# Designing an antibody Fv against PurS

The target is phosphoribosylformylglycinamidine synthase subunit PurS from Companilactobacillus.

Target sequence: MKLVKVYVTLKDSVLDAQGEAIKSAINTMGYNQLTGVHMGKYFELNFSEDYENLEHDVDAICDELLANPNIETYHYEITEEA

Starting heavy (HC) and light (LC) variable domains, each numbered sequentially: VH: EVQLVESGGGLVQPGGSLRLSCAASGFTDDPDRMSWVRQAPGKGPEWVANIGRYGGETHYVDSVKGRFTISRDNAKNSLYLQMNSLRAEDTAVYYCARLDYDTSSLQYWGQGTLVTVSS VL: DIQMTQSPSSLSASVGDRVTVTCRASEFILNVLNWYQQKPGKAPKVLIYAADKLQSGVPSRFSGSGSGTDFTLTISSLQPEDFATYYCQQIFDRRFTFGQGTKLEIK

Predicted structure:
């Protein structure tokens, strides 16, 4: 089995409105030294061991489905089993 | 030097077809999302279609859905727009545009190609 | 679909004036809004991205502000080359919607 871990976050230039709301809530609870919250999505993709073109297809899945590339960025790790 | 060059515009009868091409050159980065944007005489730009980095995701403005097909060939650095069942309201200058990933803005535009749909 | 409404549709101003153009989105789009300048016979040119970030090579007299649904482009001291049509554009969703434009003319 090939495991791909995918991390999707908003681009640096994009306002993270939900992260800002969560930051405000945490500050209201008394944690005033917290200066930022950034939210993201996490996916684990499981592929068959003999999957071909994995890197191309993973990037296509990320760019065209898992992320909205107009507002989000992604990175992924491909894990191999011994 | 980065360049986008459209071709394939012209005069066509209503109900006819045209295929627009856009040749990209000078880009050193990975492929990115591309778009066709049109501008009718005296009007502002109207987004027509876009296509994902690898050609697997497409979106269209409602008025062209089912009639126009966007496609790309990354090996040839080319973008295409197949336009079928053309109507008078499709008359416009058609621009090829490419998204800049970091700014999320259409920073690269061609010179445009004129499509005239007239009896 | 997200609608983009610009105001005013046109305005006249003199060189040296401060001008302000507004853009309203029909839904919340964060700060994912671009401003373009277009001159006759030319493709649009990016001025501002992400609501308030100045594109490289654009003079500092241009500035943008706003988030959510209400956005503003400001030219602090109008120059002769600034007479053009200005468009906002949202790209928050998978469609690239432009506003109808604001034409800036010499008074």
């Amino acid at each position: 089995m090939k495991l791909v871990k995918v991390y999707v976050t908003l681009k640096d230039s994009v306002l993270d409105a939900q992260g800002e709301a969560i930051k405000s809530a945490i500050n209201t609870m008394g944690y005033n030294q917290l200066t930022g919250v950034h939210m993201g999505k996490y996916f684990e993709l499981n592929f068959s061991e003999d999957y071909e073109n994995l890197e191309h297809d993973v990037d296509a899945i990320c760019d065209e489905l898992l992320a909205n590339p107009n507002i989000e960025t992604y990175h992924y790790e491909i894990t191999e089993e011994a | 030097e980065v360049q986008l060059v459209e071709s394939g515009g012209g005069l066509v009868q209503p109900g006819g077809s045209l295929r627009l091409s856009c040749a990209a050159s000078g880009f050193t980065d990975d492929p990115d999302r591309m778009s066709w944007v049109r501008q009718a005489p005296g009007k502002g730009p109207e987004w027509v279609a876009n296509i994902g980095r690898y050609g697997g995701e497409t979106h269209y403005v409602d008025s062209v859905k089912g009639r126009f097909t966007i496609s790309r060939d990354n090996a040839k650095n080319s973008l295409y727009l197949q336009m079928n069942s053309l109507r008078a309201e499709d008359t416009a200058v058609y621009y090829c545009a490419r998204l800049d990933y970091d700014t999320s803005s259409l920073q690269y535009w061609g010179q445009g190609t004129l499509v005239t749909v007239s009896s | 679909d997200i609608q983009m409404t610009q105001s005013p549709s046109s305005l006249s101003a003199s060189v040296g004036d401060r001008v302000t153009v507004t853009c309203r989105a029909s839904e919340f789009i964060l700060n994912v809004l671009n401003w373009y300048q277009q001159k006759p016979g030319k493709a649009p040119k990016v001025l501002i991205y992400a609501a308030d970030k100045l594109q490289s090579g654009v003079p500092s007299r241009f500035s943008g502000s706003g988030s959510g649904t209400d956005f503003t482009l400001t030219i602090s001291s109008l120059q002769p080359e600034d007479f053009a049509t200005y468009y906002c554009q949202q790209i928050f969703d998978r469609r690239f919607t432009f506003g109808q434009g604001t034409k800036l003319e010499i008074k």

All structures and binding outcomes here are computer predictions, not measurements.

## 1. Is HC G56I/LC D93S tolerated without loss of predicted affinity?

Yes, predicted affinity even improves, making this variant the current lead. HC I56, in CDR-H2, keeps glycine's backbone hydrogen bond to target E64 and adds packing against it. LC S93, in CDR-L3, sheds a negative charge while retaining its backbone bond to target N70. HC R33 also gains hydrogen bonds to target P69 and N70. Neither mutation can be credited alone.

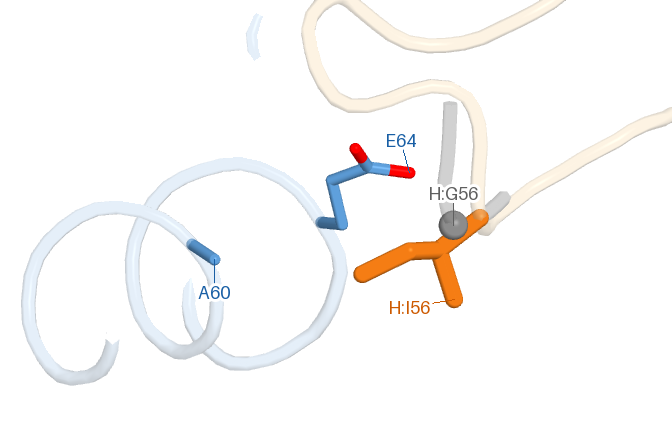
HC G56I beside target A60 and E64, with the old residue gray, the new orange and the target blue. In every panel, a dashed line is a polar contact in that particular model; the text goes by what most predictions agree on, which may be fewer bonds.

## 2. Is HC E57K/LC R94Q deleterious to modelled binding?

No; it is predicted to be advantageous, and both mutations join the current lead. HC K57 preserves the contacts with target E64 while removing a like-charge pairing, a plausible benefit. LC Q94 still rests against target N68 but loses arginine's hydrogen bond to the target A67 backbone. Their separate contributions are unknown.

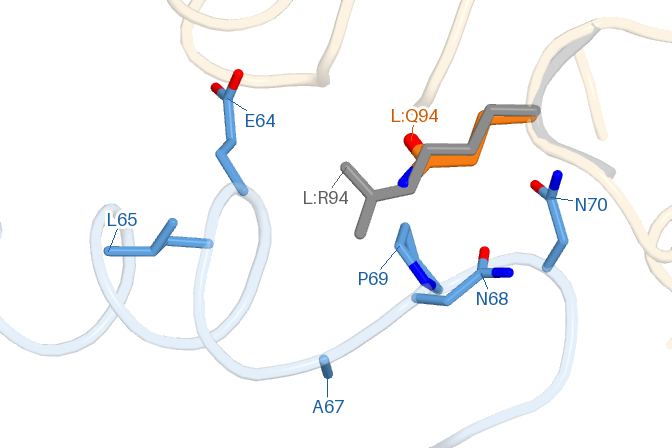
LC R94Q near target A67, N68, P69 and N70.

## 3. Is predicted binding diminished in the HC D102S/LC F96Y variant?

Yes, so the current lead stands. HC position 102 only grazes the target with either residue. LC Y96 gains packing and a hydrogen bond at target N70, but HC R33 loses its bonds to target P69 and N70, possibly a poor exchange.

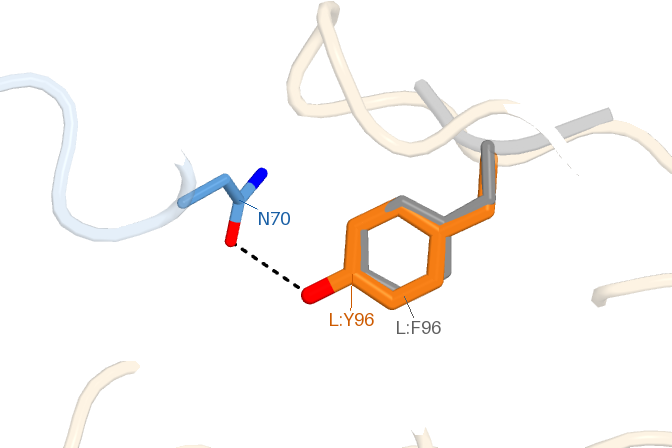
LC F96Y beside target N70.

## 4. Is HC Y101F tolerated without loss of predicted affinity?

No, computed affinity falls sharply. This CDR-H3 residue keeps its packing and backbone bond with target K11, but phenylalanine only leans on target T73, where tyrosine makes a hydrogen bond. The missing hydroxyl is the likely cause.

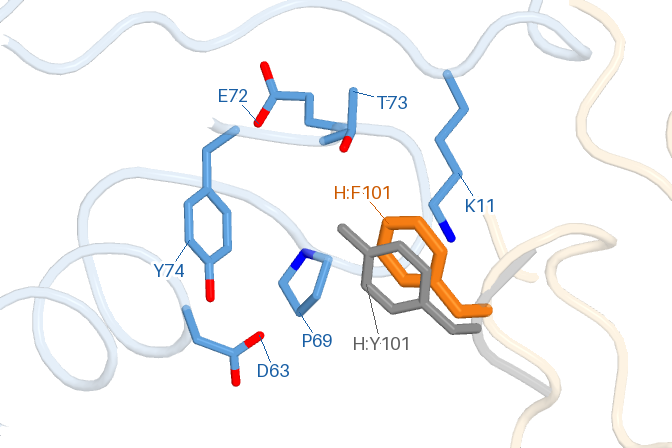
HC Y101F with target K11, E72, T73 and Y74.

## 5. Is HC R33K deleterious to modelled binding?

Yes, strongly. In CDR-H1, lysine keeps the positive charge and a hydrogen bond to target N70, but no longer lies against target P69 or bonds to its backbone. Arginine's branched guanidinium group probably bridges these neighbours in a way a single amine cannot.

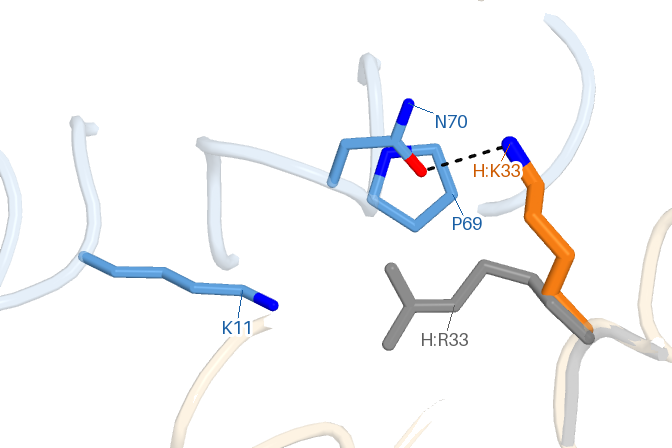
HC R33K with target K11, P69 and N70.

## 6. Is predicted binding diminished in the HC Y101L/LC L30K variant?

Yes, greatly. HC L101 retains the backbone bond to target K11 but gives up the packing there and the hydrogen bond to target T73. LC K30 settles against target L15, which leucine only brushes. Losing the tyrosine may well dominate, given variant 4.

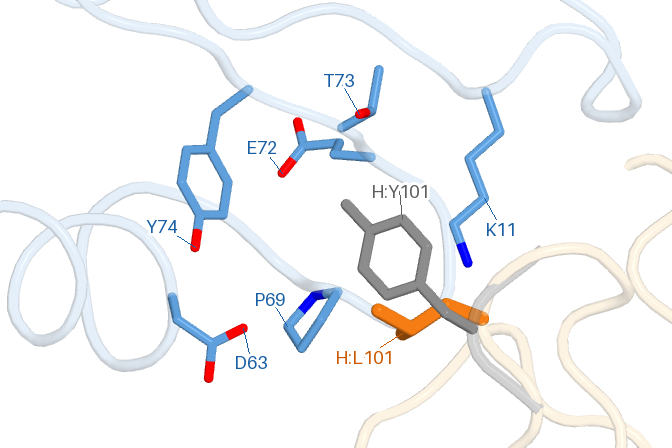
HC Y101L near target K11, P69 and T73.

## 7. Is HC Y54L tolerated without loss of predicted affinity?

No, modelled affinity drops. HC Y54 lies along the target helix at H56, D59, A60 and E64 and hydrogen-bonds to D59; leucine reaches only A60. The backbone bonds from HC positions 54 to 57 to target E64 also disappear, suggesting that tyrosine helps seat CDR-H2.

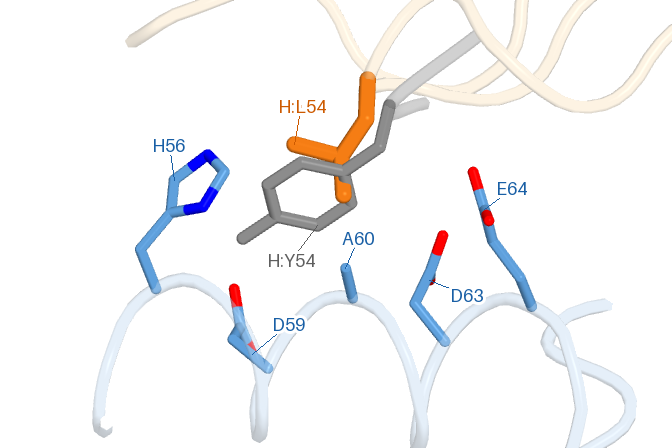
HC Y54L with target H56, D59, A60 and E64.

## 8. Is HC Y54A/LC N31W deleterious to modelled binding?

Yes, severely. The mutations remove the tyrosine on the target helix and the CDR-L1 asparagine that bonds to the backbone of target S13 and L15. No reliable bound arrangement emerges, so there are no new contacts to explain the result.

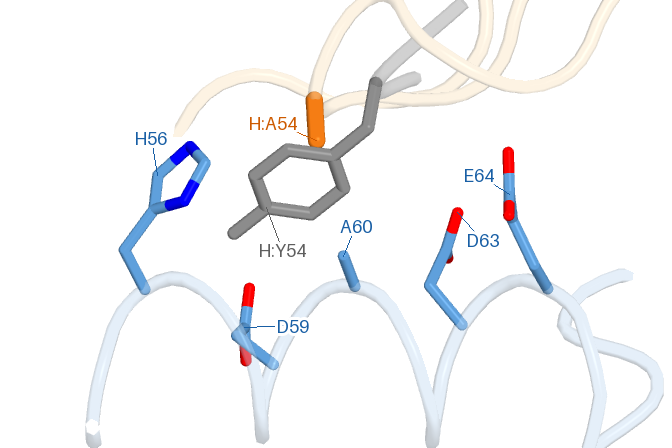
HC Y54A with target H56, D59, A60 and E64.

## 9. Is predicted binding diminished in the HC S105T variant?

No; it is enhanced, and the current lead takes on this mutation. Neither serine nor threonine at this CDR-H3 position touches the target consistently. LC A50 picks up contact with target S13, but the contacts offer no direct explanation for the gain.

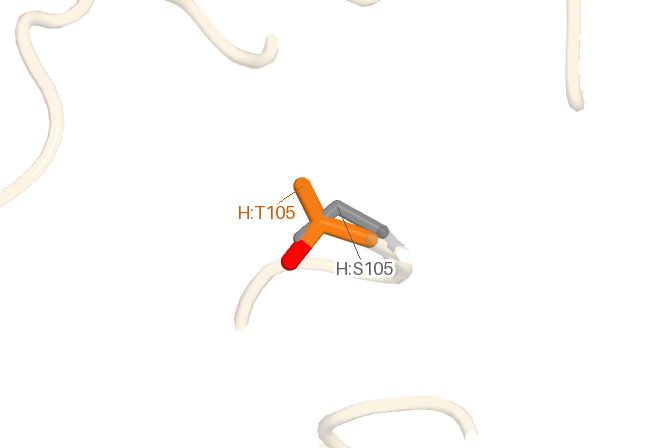
HC S105T, with no target residue near enough to draw.

## 10. Is HC G55E/Y101F tolerated without loss of predicted affinity?

No, the predicted loss is large. HC E55 keeps the backbone bond to target E64, while HC F101 again forfeits the hydrogen bond to target T73. A new salt bridge between HC R53 and target D63 does not rescue the variant. Since HC Y101F is already costly alone, the effect of HC G55E is unclear.

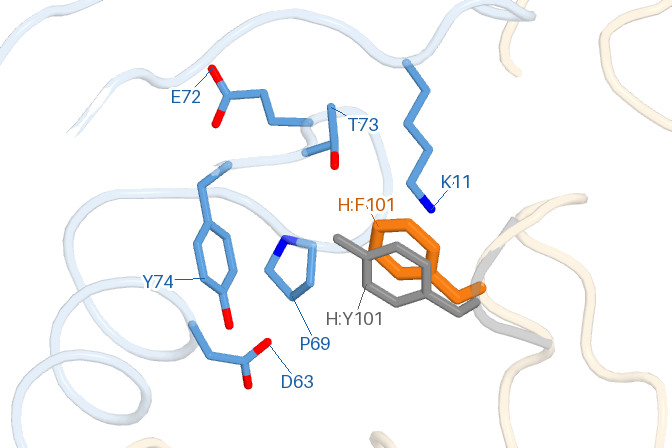
HC Y101F near target K11, D63 and T73.

## 11. Is HC I56E/LC N31M deleterious to modelled binding?

Yes, highly deleterious. HC E56 trades its packing and backbone bond at target E64 for a like-charge encounter. LC M31 still contacts target V14 and L15 but loses the hydrogen bonds to that loop's backbone. Both changes could contribute.

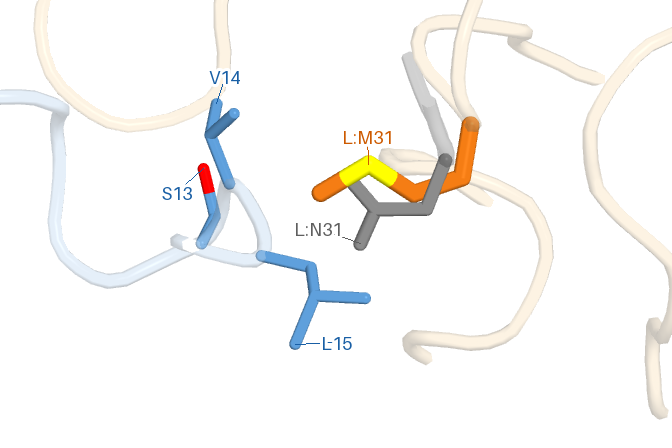
LC N31M beside target S13, V14 and L15.

## 12. Is predicted binding diminished in the HC R33I variant?

Yes, steeply. Isoleucine stays against target P69 but bonds to neither its backbone nor target N70. Removing the positive charge near target K11 does not compensate. Together with variant 5, this suggests that the site needs arginine's combination of packing and hydrogen bonding.

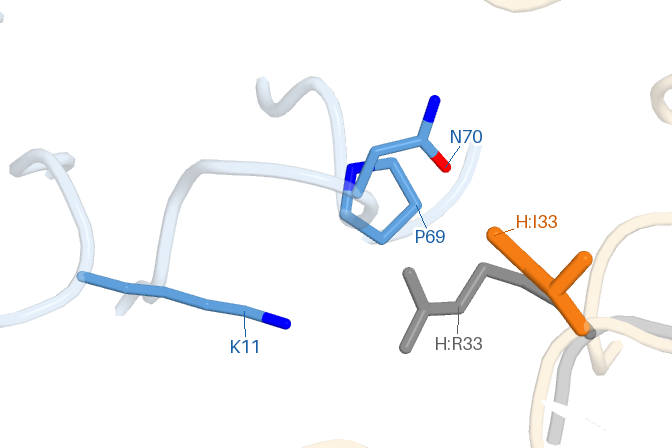
HC R33I with target K11, P69 and N70.

## 13. Is HC Y54T tolerated without loss of predicted affinity?

No, computed affinity declines. Threonine touches target A60 and E64 and hydrogen-bonds to the latter, but misses target H56 and D59. Like leucine, it seems to lack the reach of tyrosine, even though it carries a hydroxyl.

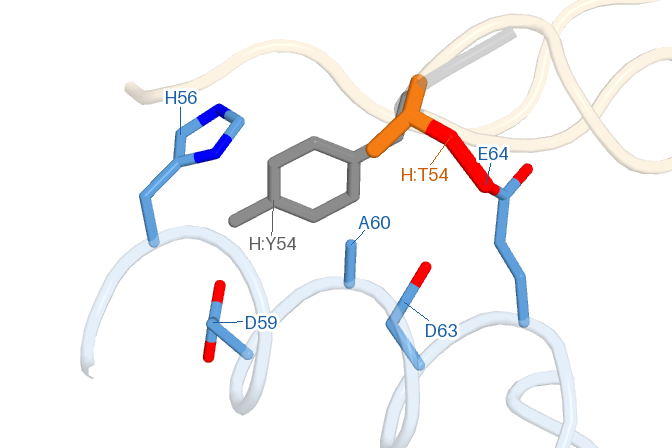
HC Y54T with target H56, D59, A60 and E64.

## 14. Is LC F92V deleterious to modelled binding?

No, it is predicted to be roughly neutral, and the current lead keeps LC F92. Valine preserves both the backbone bond to target N68 and the hydrophobic contact with target I71, so the aromatic ring appears dispensable.

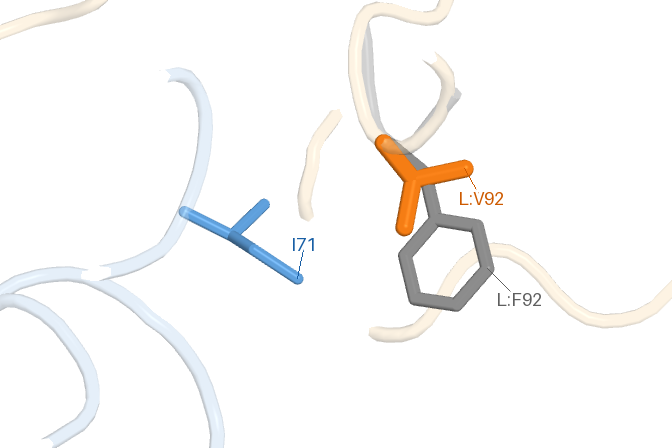
LC F92V beside target I71.

## 15. Is predicted binding diminished in the LC N31S/I91V variant?

Yes, it is diminished. LC S31 still bonds to the target L15 backbone but loses the bond to target S13 and the packing along that loop. LC V91 keeps its backbone bond to target N70 without nestling against it. Either shortened side chain could be responsible.

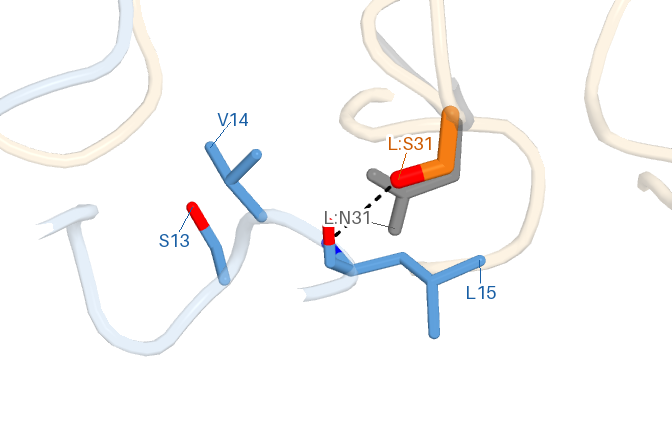
LC N31S beside target S13, V14 and L15.

## 16. Is LC N31I tolerated without loss of predicted affinity?

No, modelled affinity is far lower. Isoleucine maintains contact with target V14 and L15, but its nonpolar side chain cannot bond to the loop's backbone. LC V32 also loses contact with target V14. Packing apparently cannot replace asparagine's hydrogen bonds.

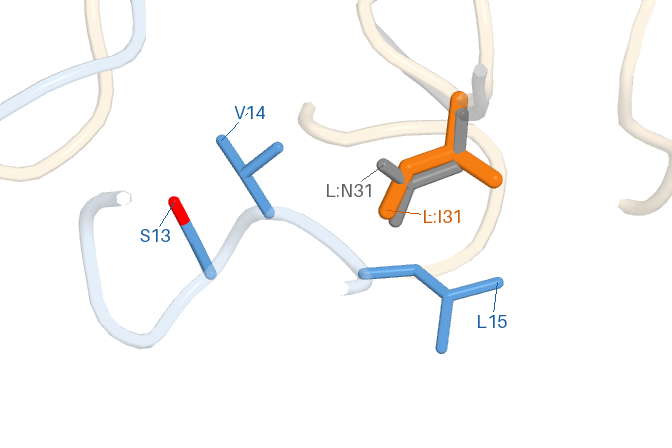
LC N31I beside target S13, V14 and L15.

## 17. Is LC I91T/F92V deleterious to modelled binding?

No, it is about neutral, leaving the current lead unchanged. LC T91 loses its backbone bond and close fit to target N70, while LC V92 preserves the contacts with target N68 and I71. LC F96 now meets target N70, which may offset the loss.

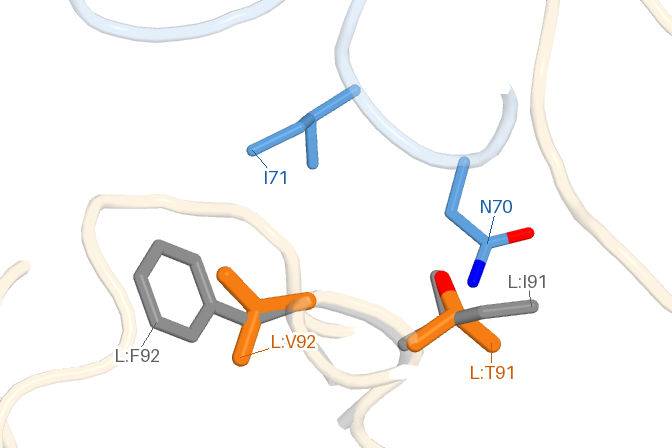
LC I91T/F92V with target N70 and I71.

## 18. Is predicted binding diminished in the LC N31S variant?

Yes. Of asparagine's contacts, serine again keeps only the hydrogen bond to the target L15 backbone, so this mutation could account for variant 15. The predicted penalty is smaller than with isoleucine, suggesting that partial hydrogen bonding serves this loop better than packing alone.

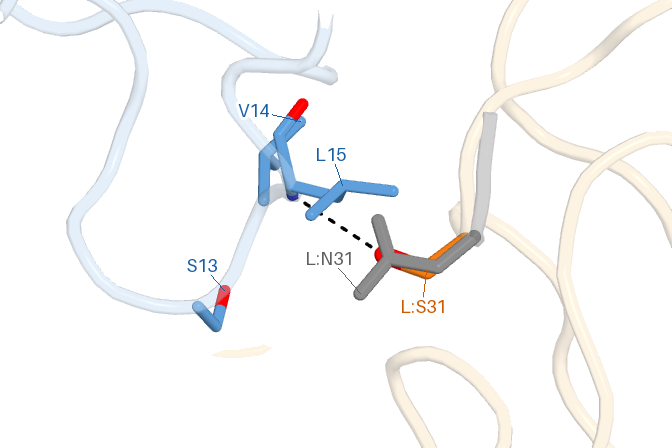
LC N31S with target S13, V14 and L15.

## The final design and what the target favors

The best design carries HC G56I/E57K/S105T and LC D93S/R94Q, and is predicted to bind far better than the starting Fv.

Final sequence: VH: EVQLVESGGGLVQPGGSLRLSCAASGFTDDPDRMSWVRQAPGKGPEWVANIGRYGIKTHYVDSVKGRFTISRDNAKNSLYLQMNSLRAEDTAVYYCARLDYDTSTLQYWGQGTLVTVSS VL: DIQMTQSPSSLSASVGDRVTVTCRASEFILNVLNWYQQKPGKAPKVLIYAADKLQSGVPSRFSGSGSGTDFTLTISSLQPEDFATYYCQQIFSQRFTFGQGTKLEIK

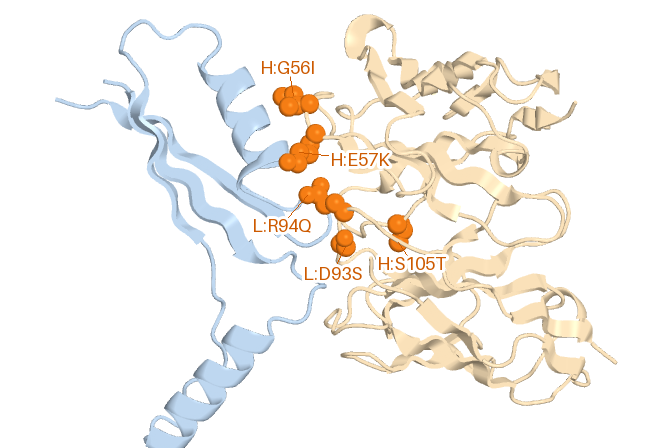
The final complex, with the target pale blue, the binder pale orange and the changed side chains as orange spheres.

The predictions favor side chains that both pack and hydrogen-bond: arginine at HC 33 for target P69 and N70, tyrosine at HC 54 for the target helix around D59, tyrosine at HC 101 for target K11 and T73, and asparagine at LC 31 for the target loop from S13 to L15.

Near target E64, they favor hydrophobic isoleucine at HC 56 and positive lysine at HC 57, although these are tested only alongside LC S93 and LC Q94, respectively. Threonine is preferred at HC 105 for no evident reason, while LC 92 accepts a smaller hydrophobic residue.

They disfavor acidic side chains close to target E64, again on evidence from paired mutations. Above all, they disfavor stripping hydrogen bonds from the key side chains, even through swaps as conservative as tyrosine to phenylalanine or arginine to lysine.